# Designing a minibinder for an Enterococcus OmpR/PhoB-type domain-containing protein

Target sequence: MYTIGIFRDSSQPVLDYTKNFVSLGHEVTILQAGDVGSELLNVDAFIIEESTVAELSRVCQNILELRMRLNKLIWVLLIDNDEETKTKKKIYLQLGADGVSAYEEEFALQFSNILKRIEAKEHSIVLDTVSKTGPLLELLPENLSVLREGKVEISLTKLEFKVLELLFSKHDKALTYEEIYQHIWANDGAEKKEYRVSNIIFHLRGKIEEDPTSPKFIKTVRTIGYKLALNQ

Starting binder sequence: MRFELKTTHVGELPDDFDEREATNIFRDNLLEVIKEDDGTLTFLLNDGAIDPVVYALKYFHYHGFTLNLEIYSDDQ

Here is the predicted structure of the unmutated complex.
């Protein structure tokens, strides 16, 4: 017995595949856009319906909200929209959906079988339970690299290493765009200095952050610049 | 094929959000940035933008933005 949450925004009667889940011994909860509260914790797996009423942007938002909070099965089900493209499917999967498919009569059975297999593996949220006995970051100047959490050695370019080294020397304090720029390029008189600094930070985050979109180490300080956060 | 990503924030922007940093996500895929009167940022992107779009969706969502993404075919 599992609880299946369905994000459904259609005001029209929908083909009622939910009774197929009930006949398989599951409970179904219908969710609305914006249902991101504590009630989601009681749901074992999620279906997000894509329809002509709730399409690309709404589906993406639902995937993002669920992945911020939960590590559970997410499926995008195309109900009445035949404009499915490889592009939409790729976006949904890259955002974290586990499957994307058009509706078929066997869907509830297929989904139930996948969910049972996942749960049979003694599903546990295996977050990084890394021992914190070493430094969070260690610079390796002779290799132009950084050792992340004592486990992963990451090679950097000369410029990336130079930026990281500067941030490391002033860790937990914001450095301005100008300070970082002057350290790397000195007085070359270039315009758009903030773009050049942001570009190096973008690449550096892509290498050392587990998720560059929610960085753990290199943090933006709005209107000022960047800092390396090591006291967390 | 082109992408249009609209990003809207209500209230105070987060201390760790920077508009120039956000725009840099798109790099060579960026065709145009339009800033609306209500502060909405609209990014017009070329057909190579799938990976940057996914990154941007995550990035703007993290910073509390409301997102609208459209995909256009070249014949429209």
């Amino acid at each position: 017995m599992y609880t299946i949450g369905i994000f459904r925004d259609s005001s029209q009667p929908v083909l009622d595949y939910t009774k197929n889940f009930v006949s398989l011994g599951h409970e179904v909860t219908i969710l609305q856009a914006g249902d991101v509260g504590s009630e989601l914790l009681n749901v074992d797996a999620f279906i997000i319906e894509e329809s002509t009423v709730a399409e690309l942007s709404r589906v993406c938002q639902n995937i993002l909200e669920l992945r911020m909070r939960l590590n559970k099965l997410i499926w995008v089900l195309l109900i009445d929209n035949d404009e499915e493209t490889k592009t939409k499917k790729k976006i949904y999967l890259q955002l974290g959906a586990d499957g994307v498919s058009a509706y078929e009569e066997e869907f509830a059975l297929q989904f139930s079988n996948i969910l049972k297999r996942i749960e049979a593996k003694e599903h546990s949220i295996v977050l990084d339970t890394v021992s914190k006995t070493g430094p969070l970051l260690e610079l390796l100047p002779e290799n132009l690299s950084v050792l992340r959490e004592g486990k992963v050695e990451i090679s950097l370019t000369k410029l990336e290493f130079k930026v990281l080294e500067l941030l490391f020397s002033k860790h937990d304090k914001a450095l301005t765009y100008e300070e970082i720029y002057q350290h790397i390029w000195a007085n070359d008189g270039a315009e758009k200095k903030e773009y050049r600094v942001s570009n190096i930070i973008f690449h550096l985050r892509g290498k050392i952050e587990e998720d560059p979109t929610s960085p753990k180490f290199i943090k933006t300080v709005r209107t000022i610049g960047y800092k390396l956060a090591l006291n967390q | 094929m082109r992408f249009e990503l609209k990003t809207t924030h209500v209230g105070e922007l987060p201390d760790d959000f920077d508009e120039r940093e956000a725009t840099n996500i798109f790099r060579d895929n960026l065709l145009e940035v339009i800033k609306e009167d209500d502060g909405t940022l609209t990014f017009l992107l070329n057909d190579g933008a799938i990976d940057p779009v996914v990154y941007a969706l995550k990035y703007f969502h993290y910073h509390g933005f409301t997102l609208n993404l459209e995909i256009y075919s070249d014949d429209q």

All structures and binding effects here are computed rather than measured, and would need confirming by experiment.

## Step 1: N68Y/I71L

Problem: In the binder's fourth strand, Asn68 grazes target Ser57, and Ile71 rests against target Leu56 and Thr87. Is N68Y/I71L likely to make the binder stickier?

Solution: No, predicted binding is essentially unchanged, so the starting design remains the parent, the best design so far. Tyr68 still only grazes Ser57, while Leu71 keeps both contacts and adds target Glu84, which binder Met1 also reaches. Either branched hydrophobic side chain seems to suit position 71.

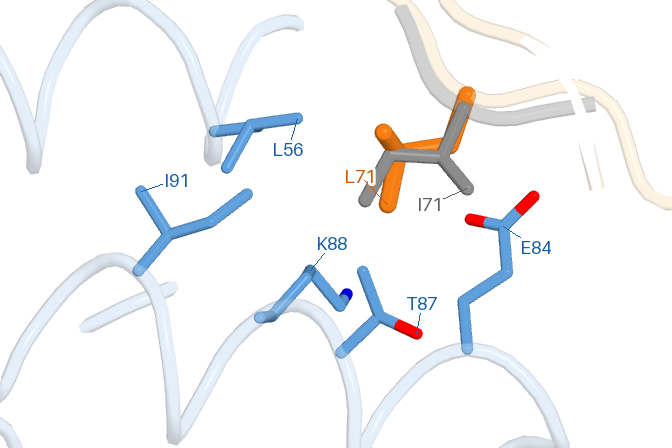
I71L beside target Leu56, Glu84 and Thr87, with the old side chain gray, the new one orange and target residues blue. Here and below, any dashes link polar atoms that lie close in one sampled model; some don't hold up in repeat predictions, and the text doesn't count them.

## Step 2: R20N/K58V

Problem: Binder Arg20, in the first helix, forms a salt bridge with target Glu194. Lys58, in the second helix, lies against target Leu64, Leu95 and Thr213. Is R20N/K58V a good or bad idea for binding?

Solution: Neither, really. Modelled binding holds steady, and the parent stays. Asn20 loses the bridge, Val58 keeps only Leu64 and Thr213, and binder Leu13 leaves target Arg222. The lost contacts apparently contribute little in this pose.

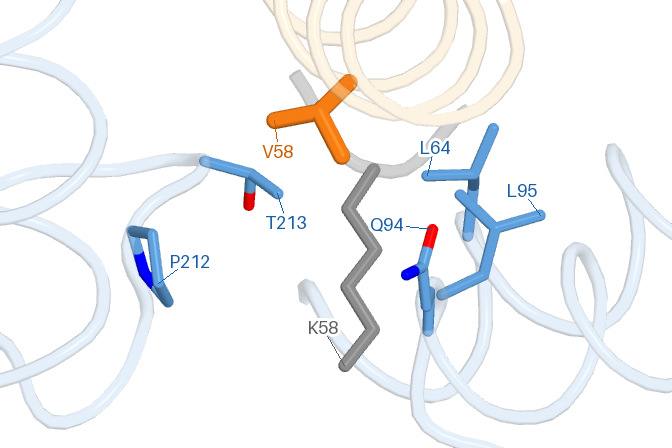
K58V with target Leu64, Leu95 and Thr213.

## Step 3: R20K/E21D

Problem: Binder Arg20 pairs with target Glu194, while neighboring Glu21 pairs with target Arg205 and hydrogen-bonds to target Thr220 and Tyr226. Would R20K/E21D bind less well than the parent?

Solution: No, it is predicted to bind about as well, and the parent is kept. Both salt bridges and both hydrogen bonds survive, and binder Ile71 gains target Glu84. Each substitution preserves its charge, which probably explains the small effect.

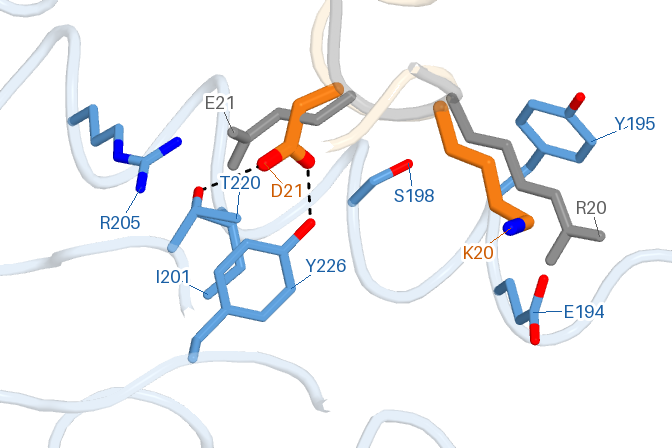
R20K/E21D with target Glu194, Arg205, Thr220 and Tyr226.

## Step 4: R27P/N68D

Problem: Binder loop residue Arg27 hydrogen-bonds to target Asn199 and His203 and leans on target Phe202. Binder Asn68 brushes target Ser57. For binding, is R27P/N68D an upgrade or a downgrade?

Solution: Neither; the prediction is a sideways move, and the parent stands. Pro27 makes no lasting contact, Asp68 hydrogen-bonds to Ser57, and binder Ile71 reaches target Glu84. Either the arginine's contacts matter little or the gains offset their loss.

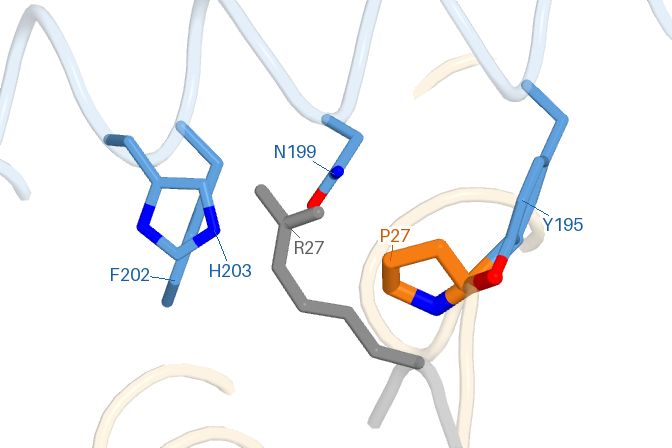
R27P with target Asn199, Phe202 and His203.

## Step 5: E21D/Y59W

Problem: Binder Glu21 engages target Arg205, Thr220 and Tyr226, and Tyr59 in the binder's second helix touches target Thr213. Does E21D/Y59W retain less affinity than the parent?

Solution: No, computed affinity is about the same, and neither substitution is kept. Asp21 holds only the Tyr226 hydrogen bond, and Trp59 has no stable partner. Binder Arg20 loses its salt bridge and Leu13 its contact, while binder Lys58 bonds to the backbone of target Gln94 and Ile71 meets target Glu84. The first helix's salt bridges again look dispensable, although the gains may compensate.

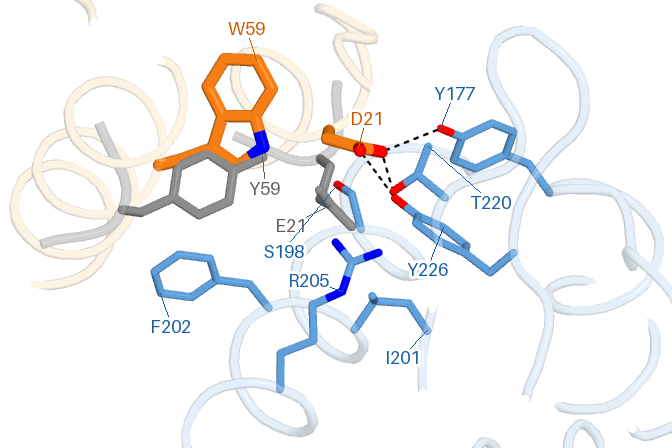
E21D/Y59W with target Phe202, Arg205, Thr220 and Tyr226.

## Step 6: E36D/F43Y

Problem: Binder Glu36 and Phe43, in the second and third strands, have no consistent contact with the target. What is the expected binding outcome of E36D/F43Y?

Solution: Probably unchanged binding, so the parent continues. Neither Asp36 nor Tyr43 engages the target, and such conservative substitutions off the interface presumably leave the binding surface alone.

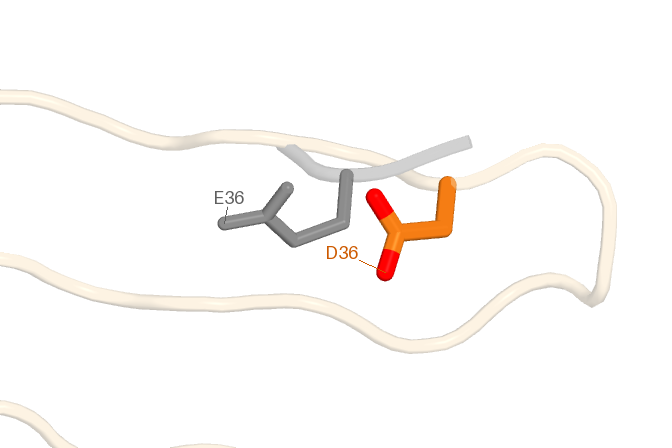
E36D, with no target residue near enough to draw.

## Step 7: E21S/Y72H

Problem: Binder Glu21 makes its polar contacts with target Arg205, Thr220 and Tyr226, while Tyr72 in the fourth strand has no regular partner. Is E21S/Y72H likely to make the binder stickier?

Solution: Yes, it is predicted to be stickier, and it becomes the parent. The pose shifts: Ser21 only skims target Tyr195, and His72 remains unengaged. Binder Leu13 and Asp15 release target Arg222, binder Asp18 releases target Tyr177, and binder Ile71 gains target Glu84. Giving up the polar network may let the binder settle better elsewhere, but the contacts do not clearly explain the gain, and neither substitution can be credited alone.

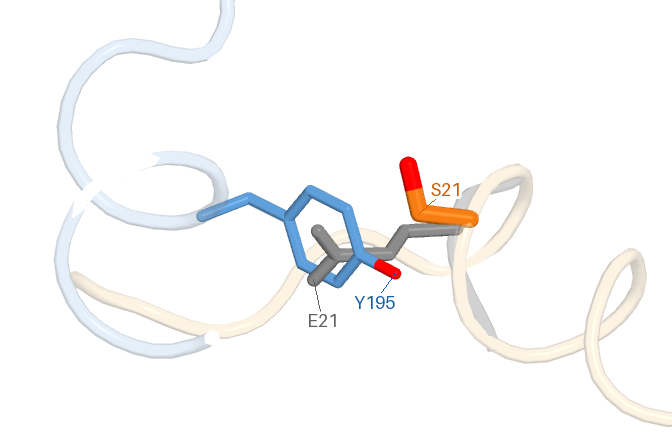
E21S near target Tyr195, with the old binder laid onto the new pose.

## Step 8: D16E/L57V

Problem: Binder loop residue Asp16 lightly touches target Tyr195, Ser198 and Tyr226. Leu57, in the second helix, sits against target Leu95. Is D16E/L57V a good or bad idea for binding?

Solution: A bad idea; predicted binding drops, and the pair is discarded. The pose moves, Glu16 has no lasting contact, and binder Tyr55 leaves target Phe202. Val57 still meets Leu95, but its shorter side chain may fill this hydrophobic site less well. The loop substitution could also contribute.

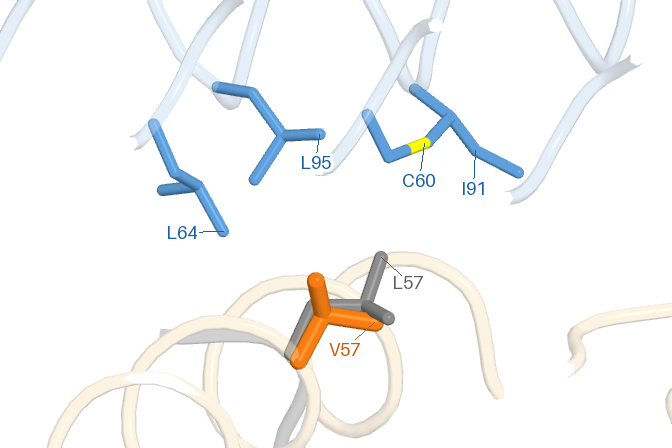
L57V with target Cys60, Leu64, Ile91 and Leu95.

## Step 9: D47F/L69I

Problem: Binder Asp47, in the third strand, has no stable target contact. Leu69, in the fourth, rests on target Leu56 and makes a backbone hydrogen bond to target Ser57. Would D47F/L69I bind less well than the parent?

Solution: No, it is predicted to bind better, and both substitutions pass into the parent. Ile69 keeps those interactions and also presses against Ser57, while binder Phe3 gains target Ile91. Isoleucine favors strands and may seat this one more snugly. Phe47 makes no steady contact, though an indirect contribution remains possible.

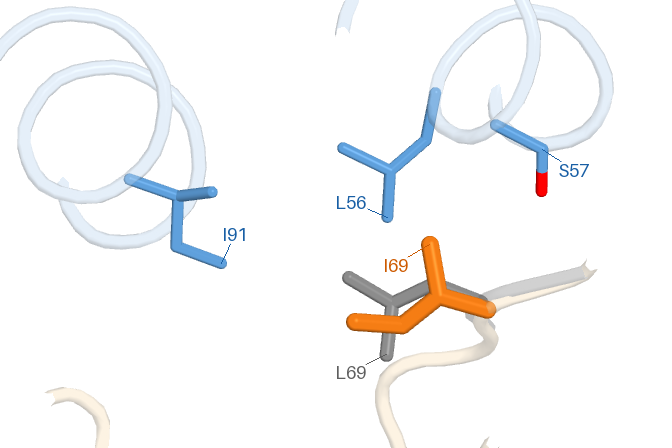
L69I with target Leu56, Ser57 and Ile91.

## Step 10: M1H/D15H

Problem: Binder Met1, at the chain's start, grazes target Thr87, and binder loop residue Asp15 now lacks a partner. For binding, is M1H/D15H an upgrade or a downgrade?

Solution: Neither; it is modelled as a sideways move and is not adopted. His1 lies against Thr87 and hydrogen-bonds to it, while His15 stays unengaged. A bond at a chain end may gain little over bonding to water.

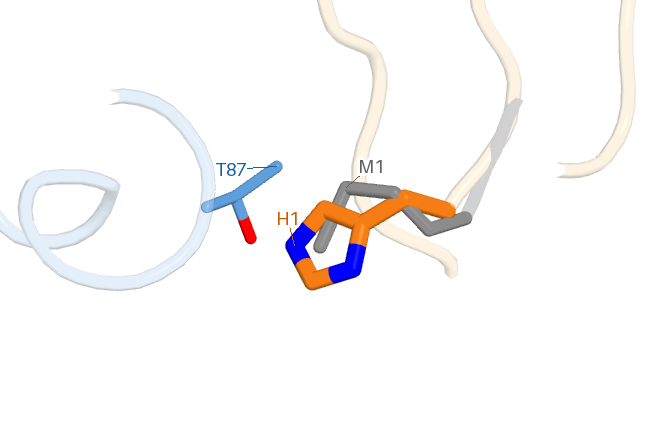
M1H beside target Thr87, with the old binder laid onto the new pose.

## Step 11: T7V/Y62F

Problem: Binder Thr7, in the first strand, has no persistent target contact. Tyr62, in the second helix, just reaches target Met68. Does T7V/Y62F retain less affinity than the parent?

Solution: No, its predicted affinity is similar, and the parent stays. Val7 remains off the interface, while Phe62 settles against target Met68 and Phe202. Losing the hydroxyl plausibly suits these nonpolar neighbors, yet the added packing brings no evident benefit.

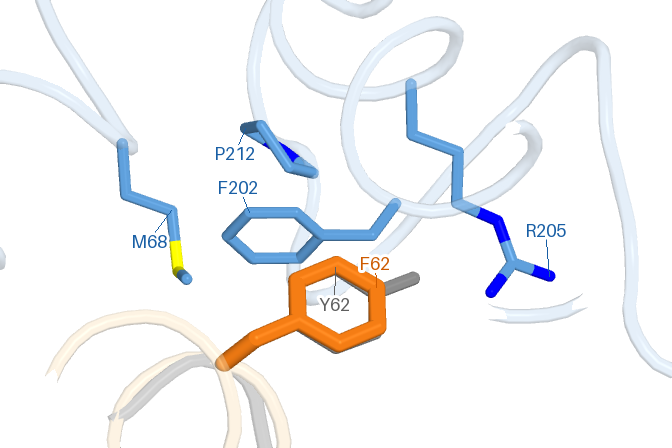
Y62F with target Met68 and Phe202, with the old binder laid onto the new pose.

## Step 12: K58A/L67D

Problem: Binder Lys58 now lies against target Leu95. Leu67, in the fourth strand, brushes target Ser57, Gln61 and Leu64. What is the expected binding outcome of K58A/L67D?

Solution: Greatly diminished binding is expected, and the parent is retained. The variant cannot be placed reliably on the target, so its contacts are unknown. Aspartate may put a charge where the fold or interface needs a hydrophobic group, and alanine may remove useful packing. Valine was tolerated at position 58 in step 2, but in an earlier pose, so either substitution could be responsible.

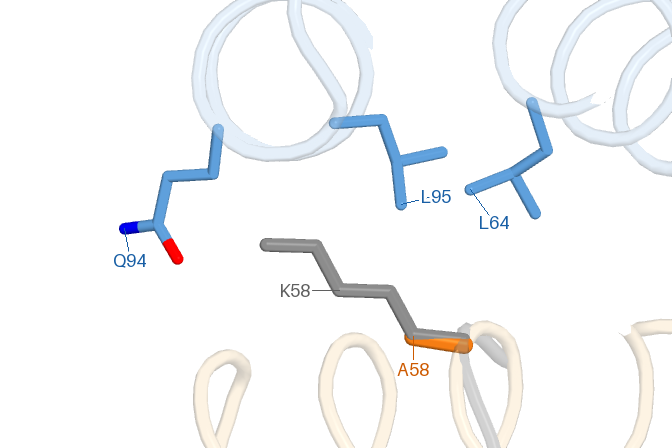
K58A with target Leu64, Gln94 and Leu95, with the variant laid onto the parent's pose.

## Step 13: M1H/Y62F

Problem: Binder Met1 and Tyr62 make glancing contact with target Thr87 and Met68, respectively. Is M1H/Y62F likely to make the binder stickier?

Solution: No, computed binding is about unchanged, as is the parent's standing. His1 merely grazes Thr87, and Phe62 skims target Arg205. Their firmer contacts from steps 10 and 11 do not recur, suggesting that those were marginal.

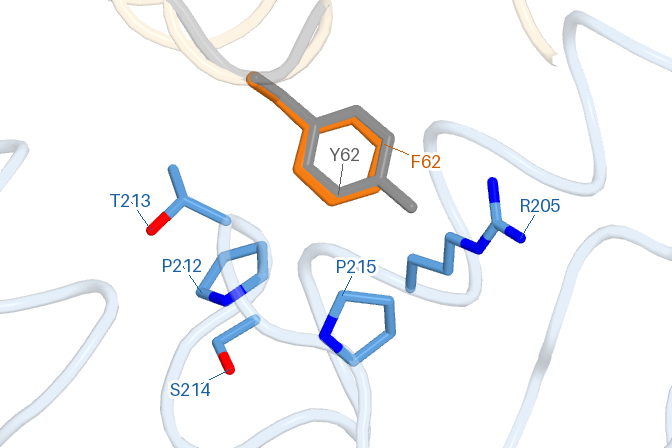
Y62F with target Arg205, Pro212 and Ser214, with the old binder laid onto the new pose.

## Step 14: D51M/V54H

Problem: In the binder's second helix, Asp51 hydrogen-bonds to target Gln94, and Val54 rests against that same residue. Is D51M/V54H a good or bad idea for binding?

Solution: A bad idea; predicted binding falls sharply, and the pair is dropped. Met51 loses the hydrogen bond and hardly reaches Gln94. His54 bonds to the Gln94 backbone and contacts both that residue and target Leu95. The lost aspartate bond, or a bulky polar ring in valine's place, may outweigh these new contacts.

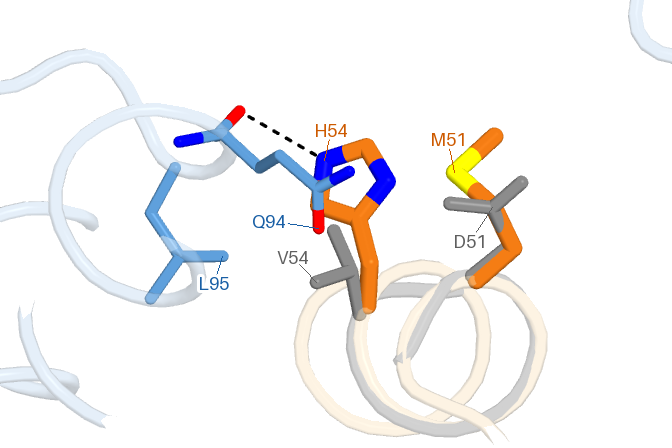
D51M/V54H with target Gln94 and Leu95, with the old binder laid onto the new pose.

## Step 15: K6R/D15H

Problem: Neither binder Lys6, in the first strand, nor binder loop residue Asp15 touches the target consistently. Would K6R/D15H bind less well than the parent?

Solution: No, it is predicted to bind about as well, and the parent remains. Arg6 finds no partner and His15 only brushes target Arg196, so both positions seem peripheral.

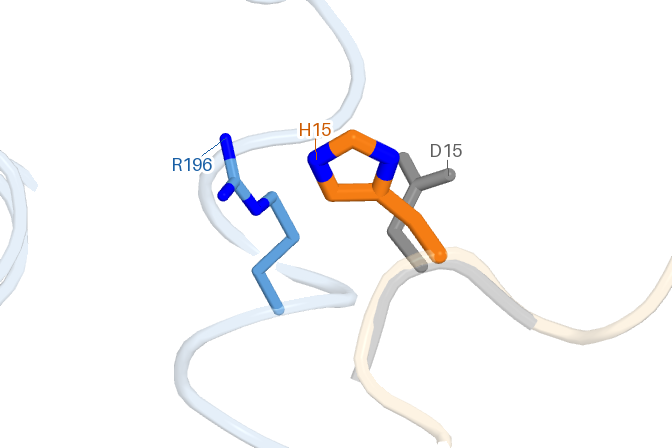
D15H near target Arg196, with the old binder laid onto the new pose.

## What this target wants from a binder

The best design carries E21S/D47F/L69I/Y72H from steps 7 and 9. It is predicted to bind far better than the start, with a confidently modelled interface.

Final sequence: MRFELKTTHVGELPDDFDERSATNIFRDNLLEVIKEDDGTLTFLLNFGAIDPVVYALKYFHYHGFTLNIEIHSDDQ

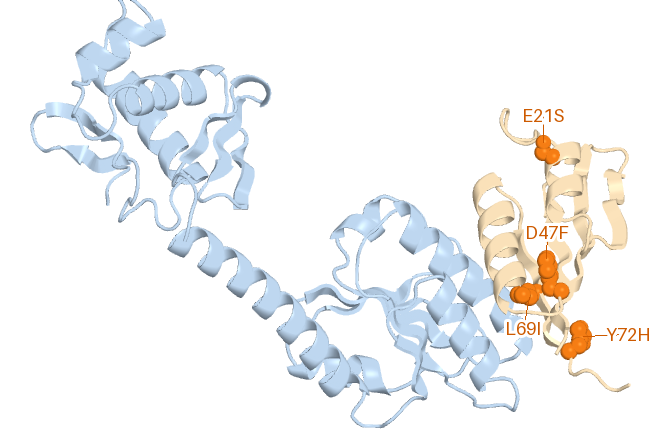
The final complex, with the target pale blue, the binder pale orange and the substituted side chains as orange spheres.

The predictions favor hydrophobic packing against the target helices bearing Leu56 to Met68 and Thr87 to Leu95. From the binder's second helix, Ile50 meets target Thr87, Lys90 and Ile91, Leu57 and Lys58 cover target Leu95, and His61 meets target Leu64 and Glu65. Target Gln94 appears to prefer a hydrogen-bonding partner at binder position 51 with a compact nonpolar residue at 54.

From the binder's strands, aromatic Phe3 covers target Thr87 and Ile91, while branched hydrophobic residues at 69 and 71 share target Leu56. Position 69 adds a backbone hydrogen bond to target Ser57. The salt bridges from binder positions 20 and 21 appear unnecessary.

The predictions disfavor shortening binder Leu57, replacing Asp51 and Val54 with bulkier residues, and trimming Lys58 to alanine while placing a charge at 67. Each warning comes from paired substitutions, so the share of any single position remains an inference.